Side-chain swaps in a minibinder against a DUF4142 protein

The binder covered a mostly helical surface of a DUF4142 domain-containing protein from Pseudomonadaceae, where exposed leucine, valine and isoleucine side chains lay among charged and polar ones. The binder itself had 68 residues and two helices.

Target sequence: MKGTGILRGALLWGALLVSAPLLAADTGVQDFVSRASATSLANVGAAKLALSKSRSADVKTFAVHLIDDNTKAQVQLKTLAESRQLQLADGPDEASRARLKDLEARQDDFDAAFASSQVRAQEEALQLFSEAAQQTEDEDLRQFAQNNLAVLRLHLQMARQLAQTHGSG

Starting binder sequence: DDSDGDYEDGSLEDYEHFRRRFMRRFEEYLAMLERAGGADEESVRELEDTFFDALEILYDMYERARRE

Here is the predicted structure of the unmutated complex.
Amino acid sequence: MKGTGILRGALLWGALLVSAPLLAADTGVQDFVSRASATSLANVGAAKLALSKSRSADVKTFAVHLIDDNTKAQVQLKTLAESRQLQLADGPDEASRARLKDLEARQDDFDAAFASSQVRAQEEALQLFSEAAQQTEDEDLRQFAQNNLAVLRLHLQMARQLAQTHGSG
Amino acid sequence: DDSDGDYEDGSLEDYEHFRRRFMRRFEEYLAMLERAGGADEESVRELEDTFFDALEILYDMYERARRE
Repeated sequence: MKGTGILRGALLWGALLVSAPLLAADTGVQDFVSRASATSLANVGAAKLALSKSRSADVKTFAVHLIDDNTKAQVQLKTLAESRQLQLADGPDEASRARLKDLEARQDDFDAAFASSQVRAQEEALQLFSEAAQQTEDEDLRQFAQNNLAVLRLHLQMARQLAQTHGSG
Repeated sequence: DDSDGDYEDGSLEDYEHFRRRFMRRFEEYLAMLERAGGADEESVRELEDTFFDALEILYDMYERARRE
């Protein structure tokens, strides 16, 4: 009779247990990918509003940079996520959607509100990517986060300049 | 002051500059997706929507400014 099947079953069980800790690490990586893509979609949405509603050259120039740079980040995230079976966000998070709705309702104070909201958005993005650049277990996603820090610092600097120009009145 | 009277928004040069930039970026990012095996219909459509929506907005602004 065949008593050896029980031993093979035990080895398969051991392999499944090893996989569970790796899935937990992937869950942390999943959190970064979801939040980074949601942030990127929110920034593109805000930039499209700015192109549509602002009449200020500096606001529109910043919006074009936001669209270009955040779209590049989305493509890079997509390629990394697919090879890892990670899910991108399908839209901005709820807090970002609320901010976009507020911005869309603005009229005369749109530029000031946009600049202020972008300072906050870029600070949050920079914190998210800075944490990922130091702590994310996946080397390629850590490198992705690190490579985007310079762009995010530039976006924050530009947003702060817009806030000085449009918001202090 | 930050009035739109200080900026000639929608100039042909600005529109053409951004159109060339965005078309170059679209081709570059599409190629990145294709190399990674990720150029599925949804991903390509999202890329198209992002850049071509922005270009349509810029074109409409150029057209309004030119007619004025």

All structures and binding changes came from a computer model's assessment of each variant, and none was measured. Each round began from the working design, the best variant up to that point.

The first round changed binder alanine 65 to glutamine, at a site in the second helix with no steady target contact. The variant was a better predicted binder and became the working design. Gln65 made no steady contact either, so the gain had no direct explanation, although binder Arg21 now rested against target Val64, and binder Ile57 against target Lys48.

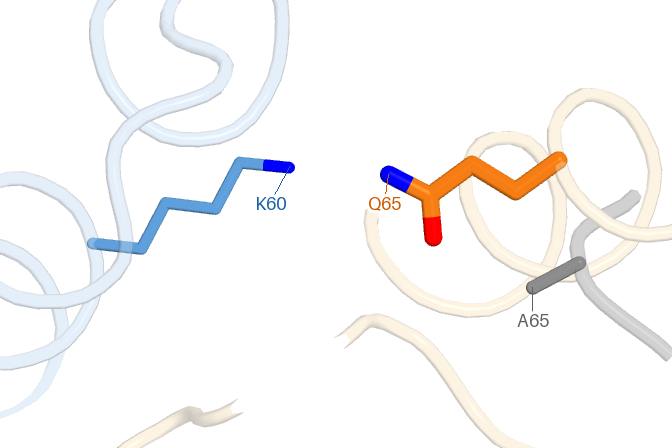
Alanine 65 to glutamine, with the old side chain in gray, the new one in orange and target Lys60 in blue. In every panel, a dashed line is a polar contact in that particular model; only those that persist from model to model count as bonds in the text.

Round two swapped aspartate 14 to histidine in the binder's first helix, where the aspartate had no lasting contact with the target. Predicted binding was reduced. His14 found no partner, and binder Tyr7 lost its contacts with target Lys60 and Thr61. Removing a negative charge near that lysine may have been unfavorable.

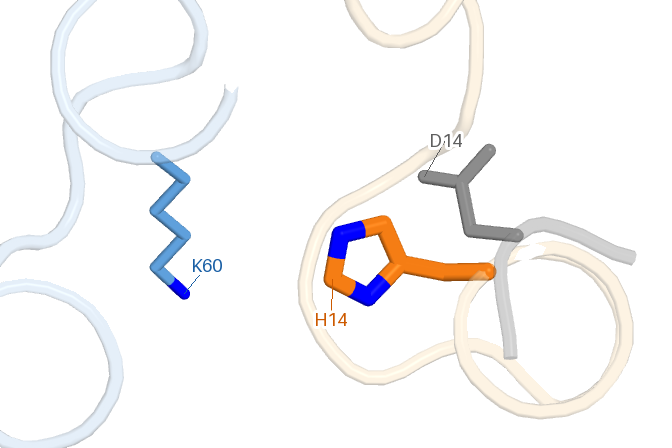
Aspartate 14 to histidine, near target Lys60.

Round three combined aspartate 49 to isoleucine with phenylalanine 51 to histidine, both in the second helix. Asp49 had grazed target Lys48, while Phe51 lay against target Ile67 and Thr71. The pair was predicted to be very harmful, and the binder could not be placed reliably. A smaller, more polar ring probably suited the isoleucine poorly, but neither swap was tested alone.

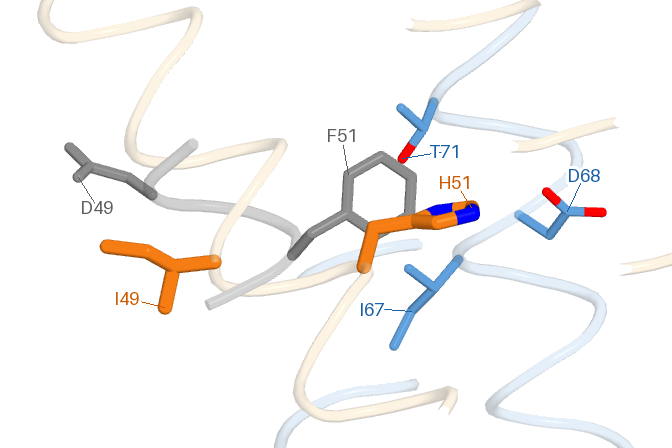
Phenylalanine 51 to histidine and aspartate 49 to isoleucine, with target Ile67, Asp68 and Thr71.

In round four, leucine 33 to valine shortened a first-helix side chain that touched target Val75. This gave a much poorer predicted binder, with no dependable model of the complex. Valine has less reach than leucine and favors helices less, and either property could have mattered.

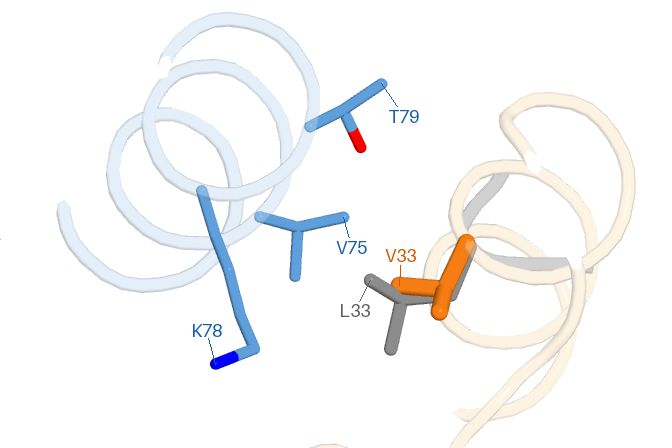
Leucine 33 to valine, with target Val75, Lys78 and Thr79.

Round five changed arginine 21 to glutamine and methionine 32 to arginine in the first helix. Arg21 had touched target Val64 and formed a salt bridge with target Asp68, while Met32 covered target Val75 and Gln76. Predicted binding was greatly reduced, and the binder's position became uncertain. The cause could have been the lost charge pair, a new charge against valine, or both.

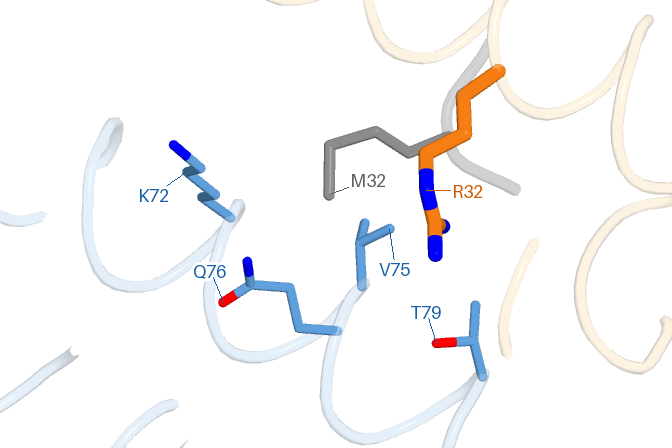
Methionine 32 to arginine, overlaid on the earlier pose, with target Lys72, Val75, Gln76 and Thr79.

Round six paired tyrosine 29 to asparagine with serine 43 to alanine. From the first helix, Tyr29 had lain across target Thr71 and Lys72 and hydrogen-bonded to the backbone of target Asp68. From the second, Ser43 had hydrogen-bonded to target Lys78. The result was a far poorer predicted binder whose contacts could not be assigned. Asparagine probably could not fill the ring's space, and alanine lacks a hydroxyl, so either might have contributed.

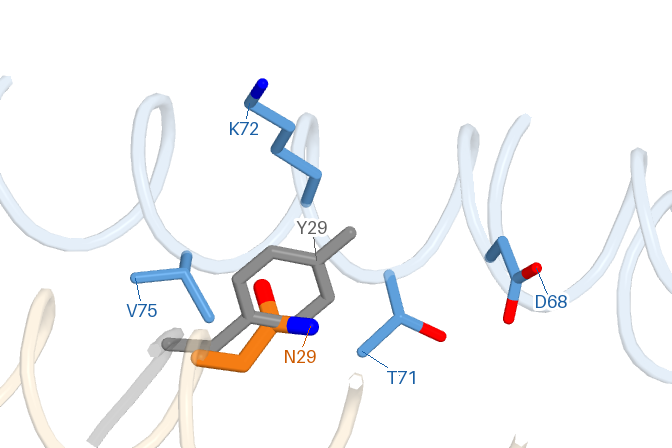
Tyrosine 29 to asparagine, with target Asp68, Thr71, Lys72 and Val75.

Round seven swapped aspartate 49 to glutamine and isoleucine 57 to lysine in the second helix. Asp49 had only brushed target Lys48, whereas Ile57 nestled against target Lys48, Leu51 and Ser52. Together they were predicted to be highly harmful, leaving no trustworthy arrangement of the chains. One plausible cause was the exchange of nonpolar packing for a positive charge beside a target lysine.

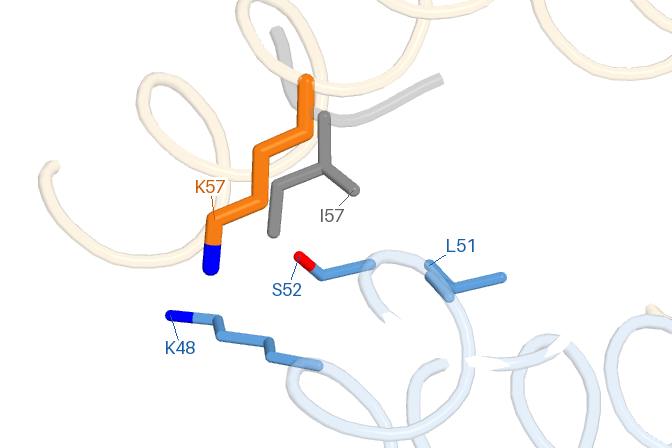
Isoleucine 57 to lysine, overlaid on the earlier pose, with target Lys48, Leu51 and Ser52.

Round eight changed glycine 38 to tyrosine in the connecting loop and leucine 58 to serine in the second helix. Gly38 had skimmed target Glu82, and Leu58 had leaned on target Leu51. Predicted binding was reduced. Tyr38 reached target Thr79 and Glu82, but Ser58 hardly met the leucine, and binder Phe51 lost contact with target Ile67. The lost hydrophobic packing may have outweighed the new loop contacts.

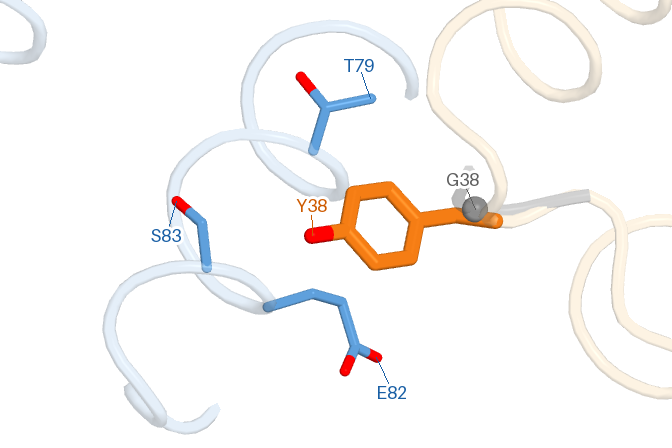
Glycine 38 to tyrosine, with target Thr79, Glu82 and Ser83.

In round nine, aspartate 53 to proline replaced a binder residue that lay against target Lys48 and formed a salt bridge with it. The swap was predicted to be very harmful, and no clear binding geometry emerged. Besides removing the charge, proline probably distorted the second helix, since it cannot donate a backbone hydrogen bond.

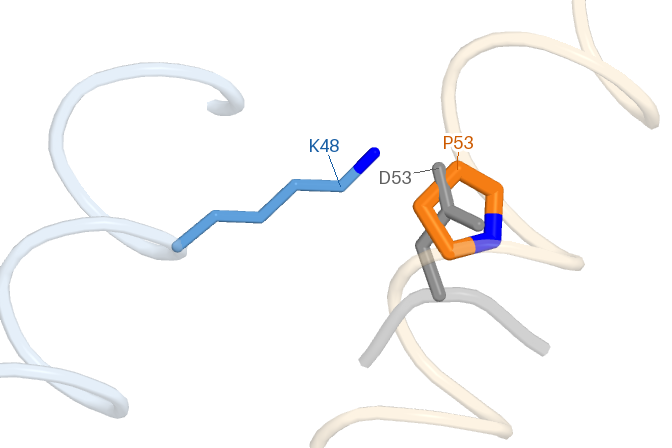
Aspartate 53 to proline, overlaid on the earlier pose, with target Lys48.

Round ten changed phenylalanine 22 to lysine, where the binder's first helix met target Val64. Predicted binding was sharply reduced, and the complex could not be modelled with confidence. A flexible, charged side chain was presumably a poor substitute for a ring on this nonpolar patch.

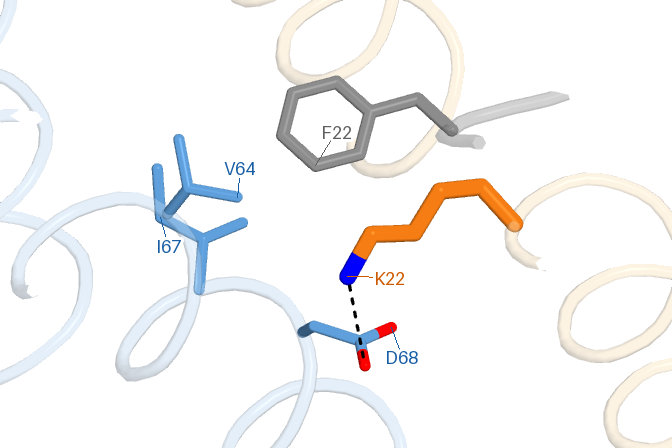
Phenylalanine 22 to lysine, with target Val64, Ile67 and Asp68.

Round eleven combined glutamate 8 to valine with aspartate 53 to tyrosine. Glu8, in the binder's opening loop, had lightly touched target Ala57, and Asp53 had paired with target Lys48. This variant was a poorer predicted binder. Val8 made no steady contact, while Tyr53 settled against target Leu51. Binder Thr50 gained a hydrogen bond to target Lys48, but perhaps this did not make up for the lost salt bridge.

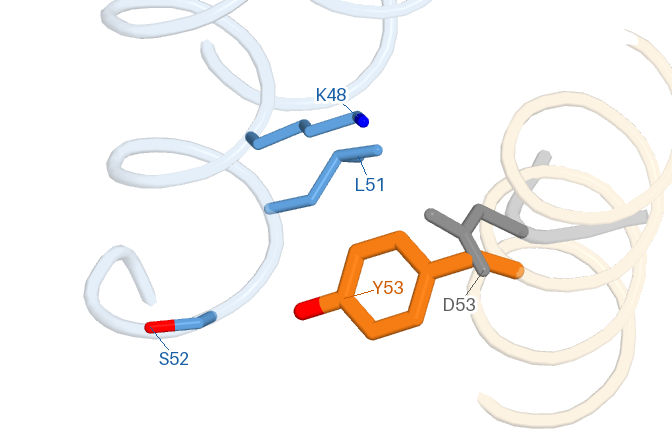
Aspartate 53 to tyrosine, with the old binder overlaid on the new pose beside target Lys48, Leu51 and Ser52.

Round twelve joined leucine 33 to valine with leucine 47 to phenylalanine. Leu33 had rested on target Val75, and Leu47, in the second helix, had just reached target Thr71 and Val75. Predicted binding was greatly reduced, with no reliable placement of the binder. The valine swap alone had done likewise, and the larger residue at 47 evidently did not compensate.

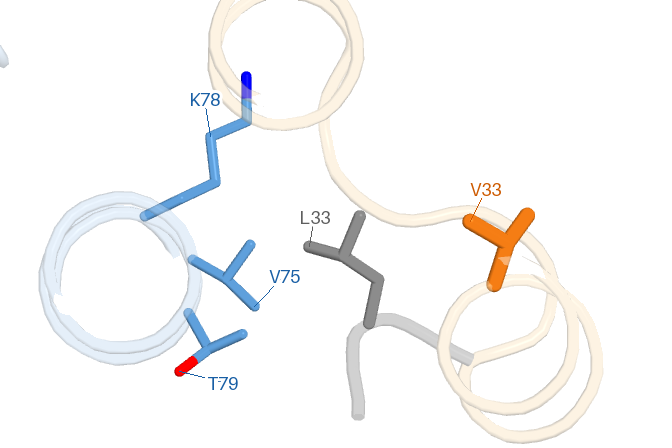
Leucine 33 to valine, overlaid on the earlier pose, with target Val75, Lys78 and Thr79.

Round thirteen swapped aspartate 14 to glutamate and phenylalanine 51 to tyrosine. Asp14 had lacked a steady partner, and Phe51 had covered target Ile67 and Thr71. The variant was a much better predicted binder, and both swaps joined Gln65 in the working design. Glu14 formed a salt bridge with target Lys60, probably thanks to its extra length, and binder Asp9 also paired with that lysine. Tyr51 kept the ring's packing and added a hydrogen bond to target Asp68. The share owed to each swap remained unknown.

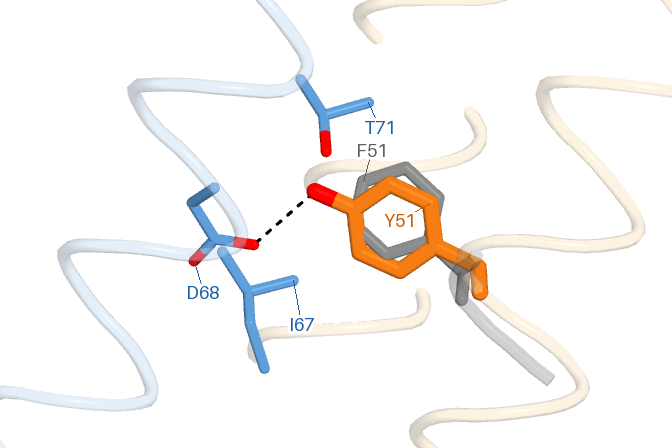
Phenylalanine 51 to tyrosine, with target Ile67, Asp68 and Thr71.

Round fourteen changed methionine 61 to asparagine, at a second-helix site that leaned on target Lys60. Predicted binding was improved, and the swap was carried forward. Asn61 hydrogen-bonded to that lysine and to the backbone of target Leu51, Ser52 and Ser54, while also packing against the leucine. Its short amide seemed well suited to the backbone groups exposed where a target helix ended.

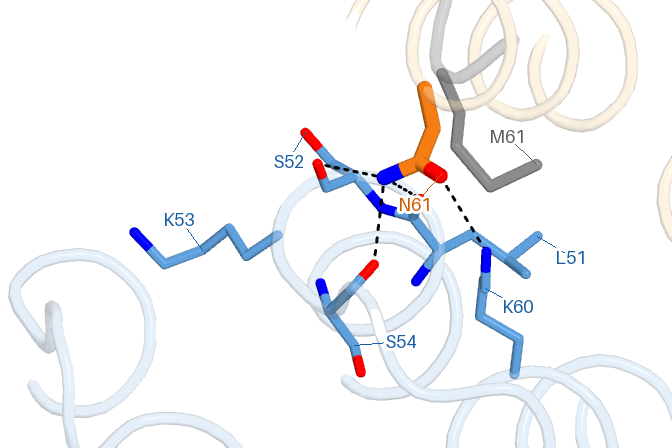
Methionine 61 to asparagine, with target Leu51, Ser52, Ser54 and Lys60.

Round fifteen paired asparagine 61 to arginine with glutamine 65 to leucine. Asn61 held the network just described, and Gln65 by now hydrogen-bonded to target Lys60 and the backbone of target Arg55. The combination was predicted to be harmful. Arg61 kept backbone bonds to target Ser52 and Ser54 but brought positive charge near target Arg55 and Lys60, while Leu65 made no lasting contact. Repulsion and lost hydrogen bonds were both plausible causes.

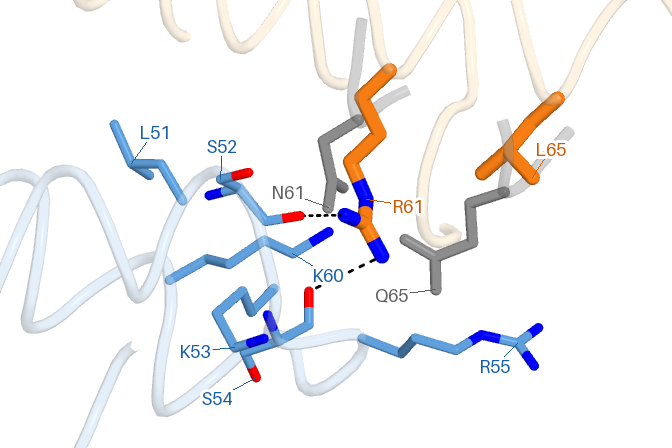
Asparagine 61 to arginine and glutamine 65 to leucine, with target Ser52, Ser54, Arg55 and Lys60.

Round sixteen changed glutamate 14 to histidine and tyrosine 51 to phenylalanine. Glu14 had touched target Ala57 and paired with target Lys60, while Tyr51 had contacted target Ile67, Asp68 and Thr71. The outcome was a far poorer predicted binder. His14 scarcely reached the lysine, and Phe51 kept its packing but lost the hydrogen bond to the aspartate. This supported the idea that these polar contacts mattered, again without separating them.

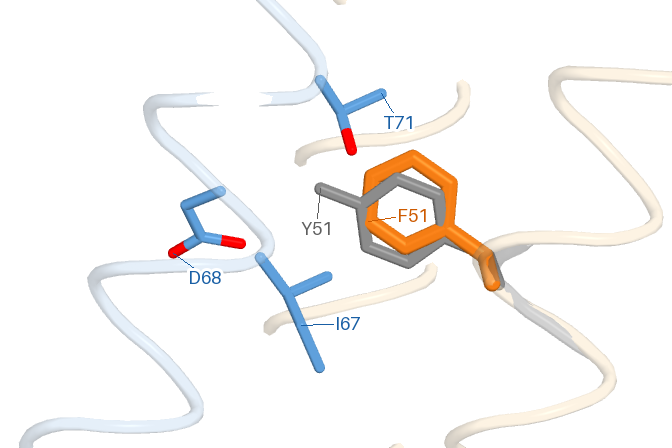
Tyrosine 51 to phenylalanine, with target Ile67, Asp68 and Thr71.

The best design overall was the one from round fourteen, carrying Glu14, Tyr51, Asn61 and Gln65. It was a far better predicted binder than the start, and its interface was modelled with confidence.

Final binder sequence: DDSDGDYEDGSLEEYEHFRRRFMRRFEEYLAMLERAGGADEESVRELEDTYFDALEILYDNYERQRRE

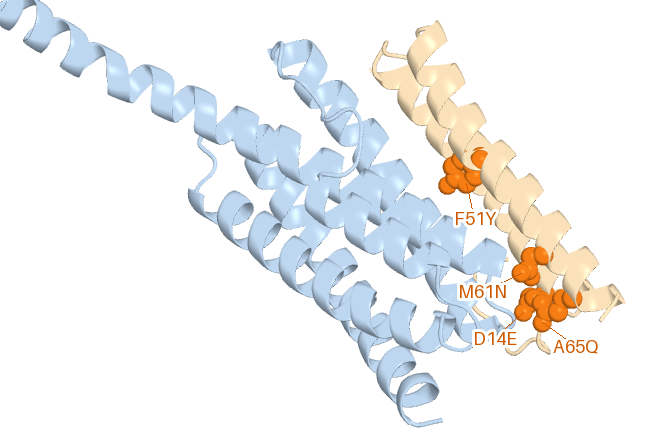
The final complex, with the target in pale blue, the binder in pale orange and side chains that differ from the start as orange spheres.

The predictions favored a binder that covered the target's nonpolar patches with large hydrophobic side chains: Phe22 on target Val64, Leu33 on target Val75 and, on the evidence of paired swaps, Tyr29, Met32, Ile57 and Leu58. Around this core they favored polar groups of suitable reach and charge. These were glutamate at binder position 14 for target Lys60, aspartate at 53 for target Lys48, tyrosine at 51 and arginine at 21 for target Asp68, and amides at 61 and 65 for the target's helix end and adjoining loop. They argued against shrinking or charging the hydrophobic residues, putting proline in the second helix, and placing positive charge beside the target's lysines and arginine.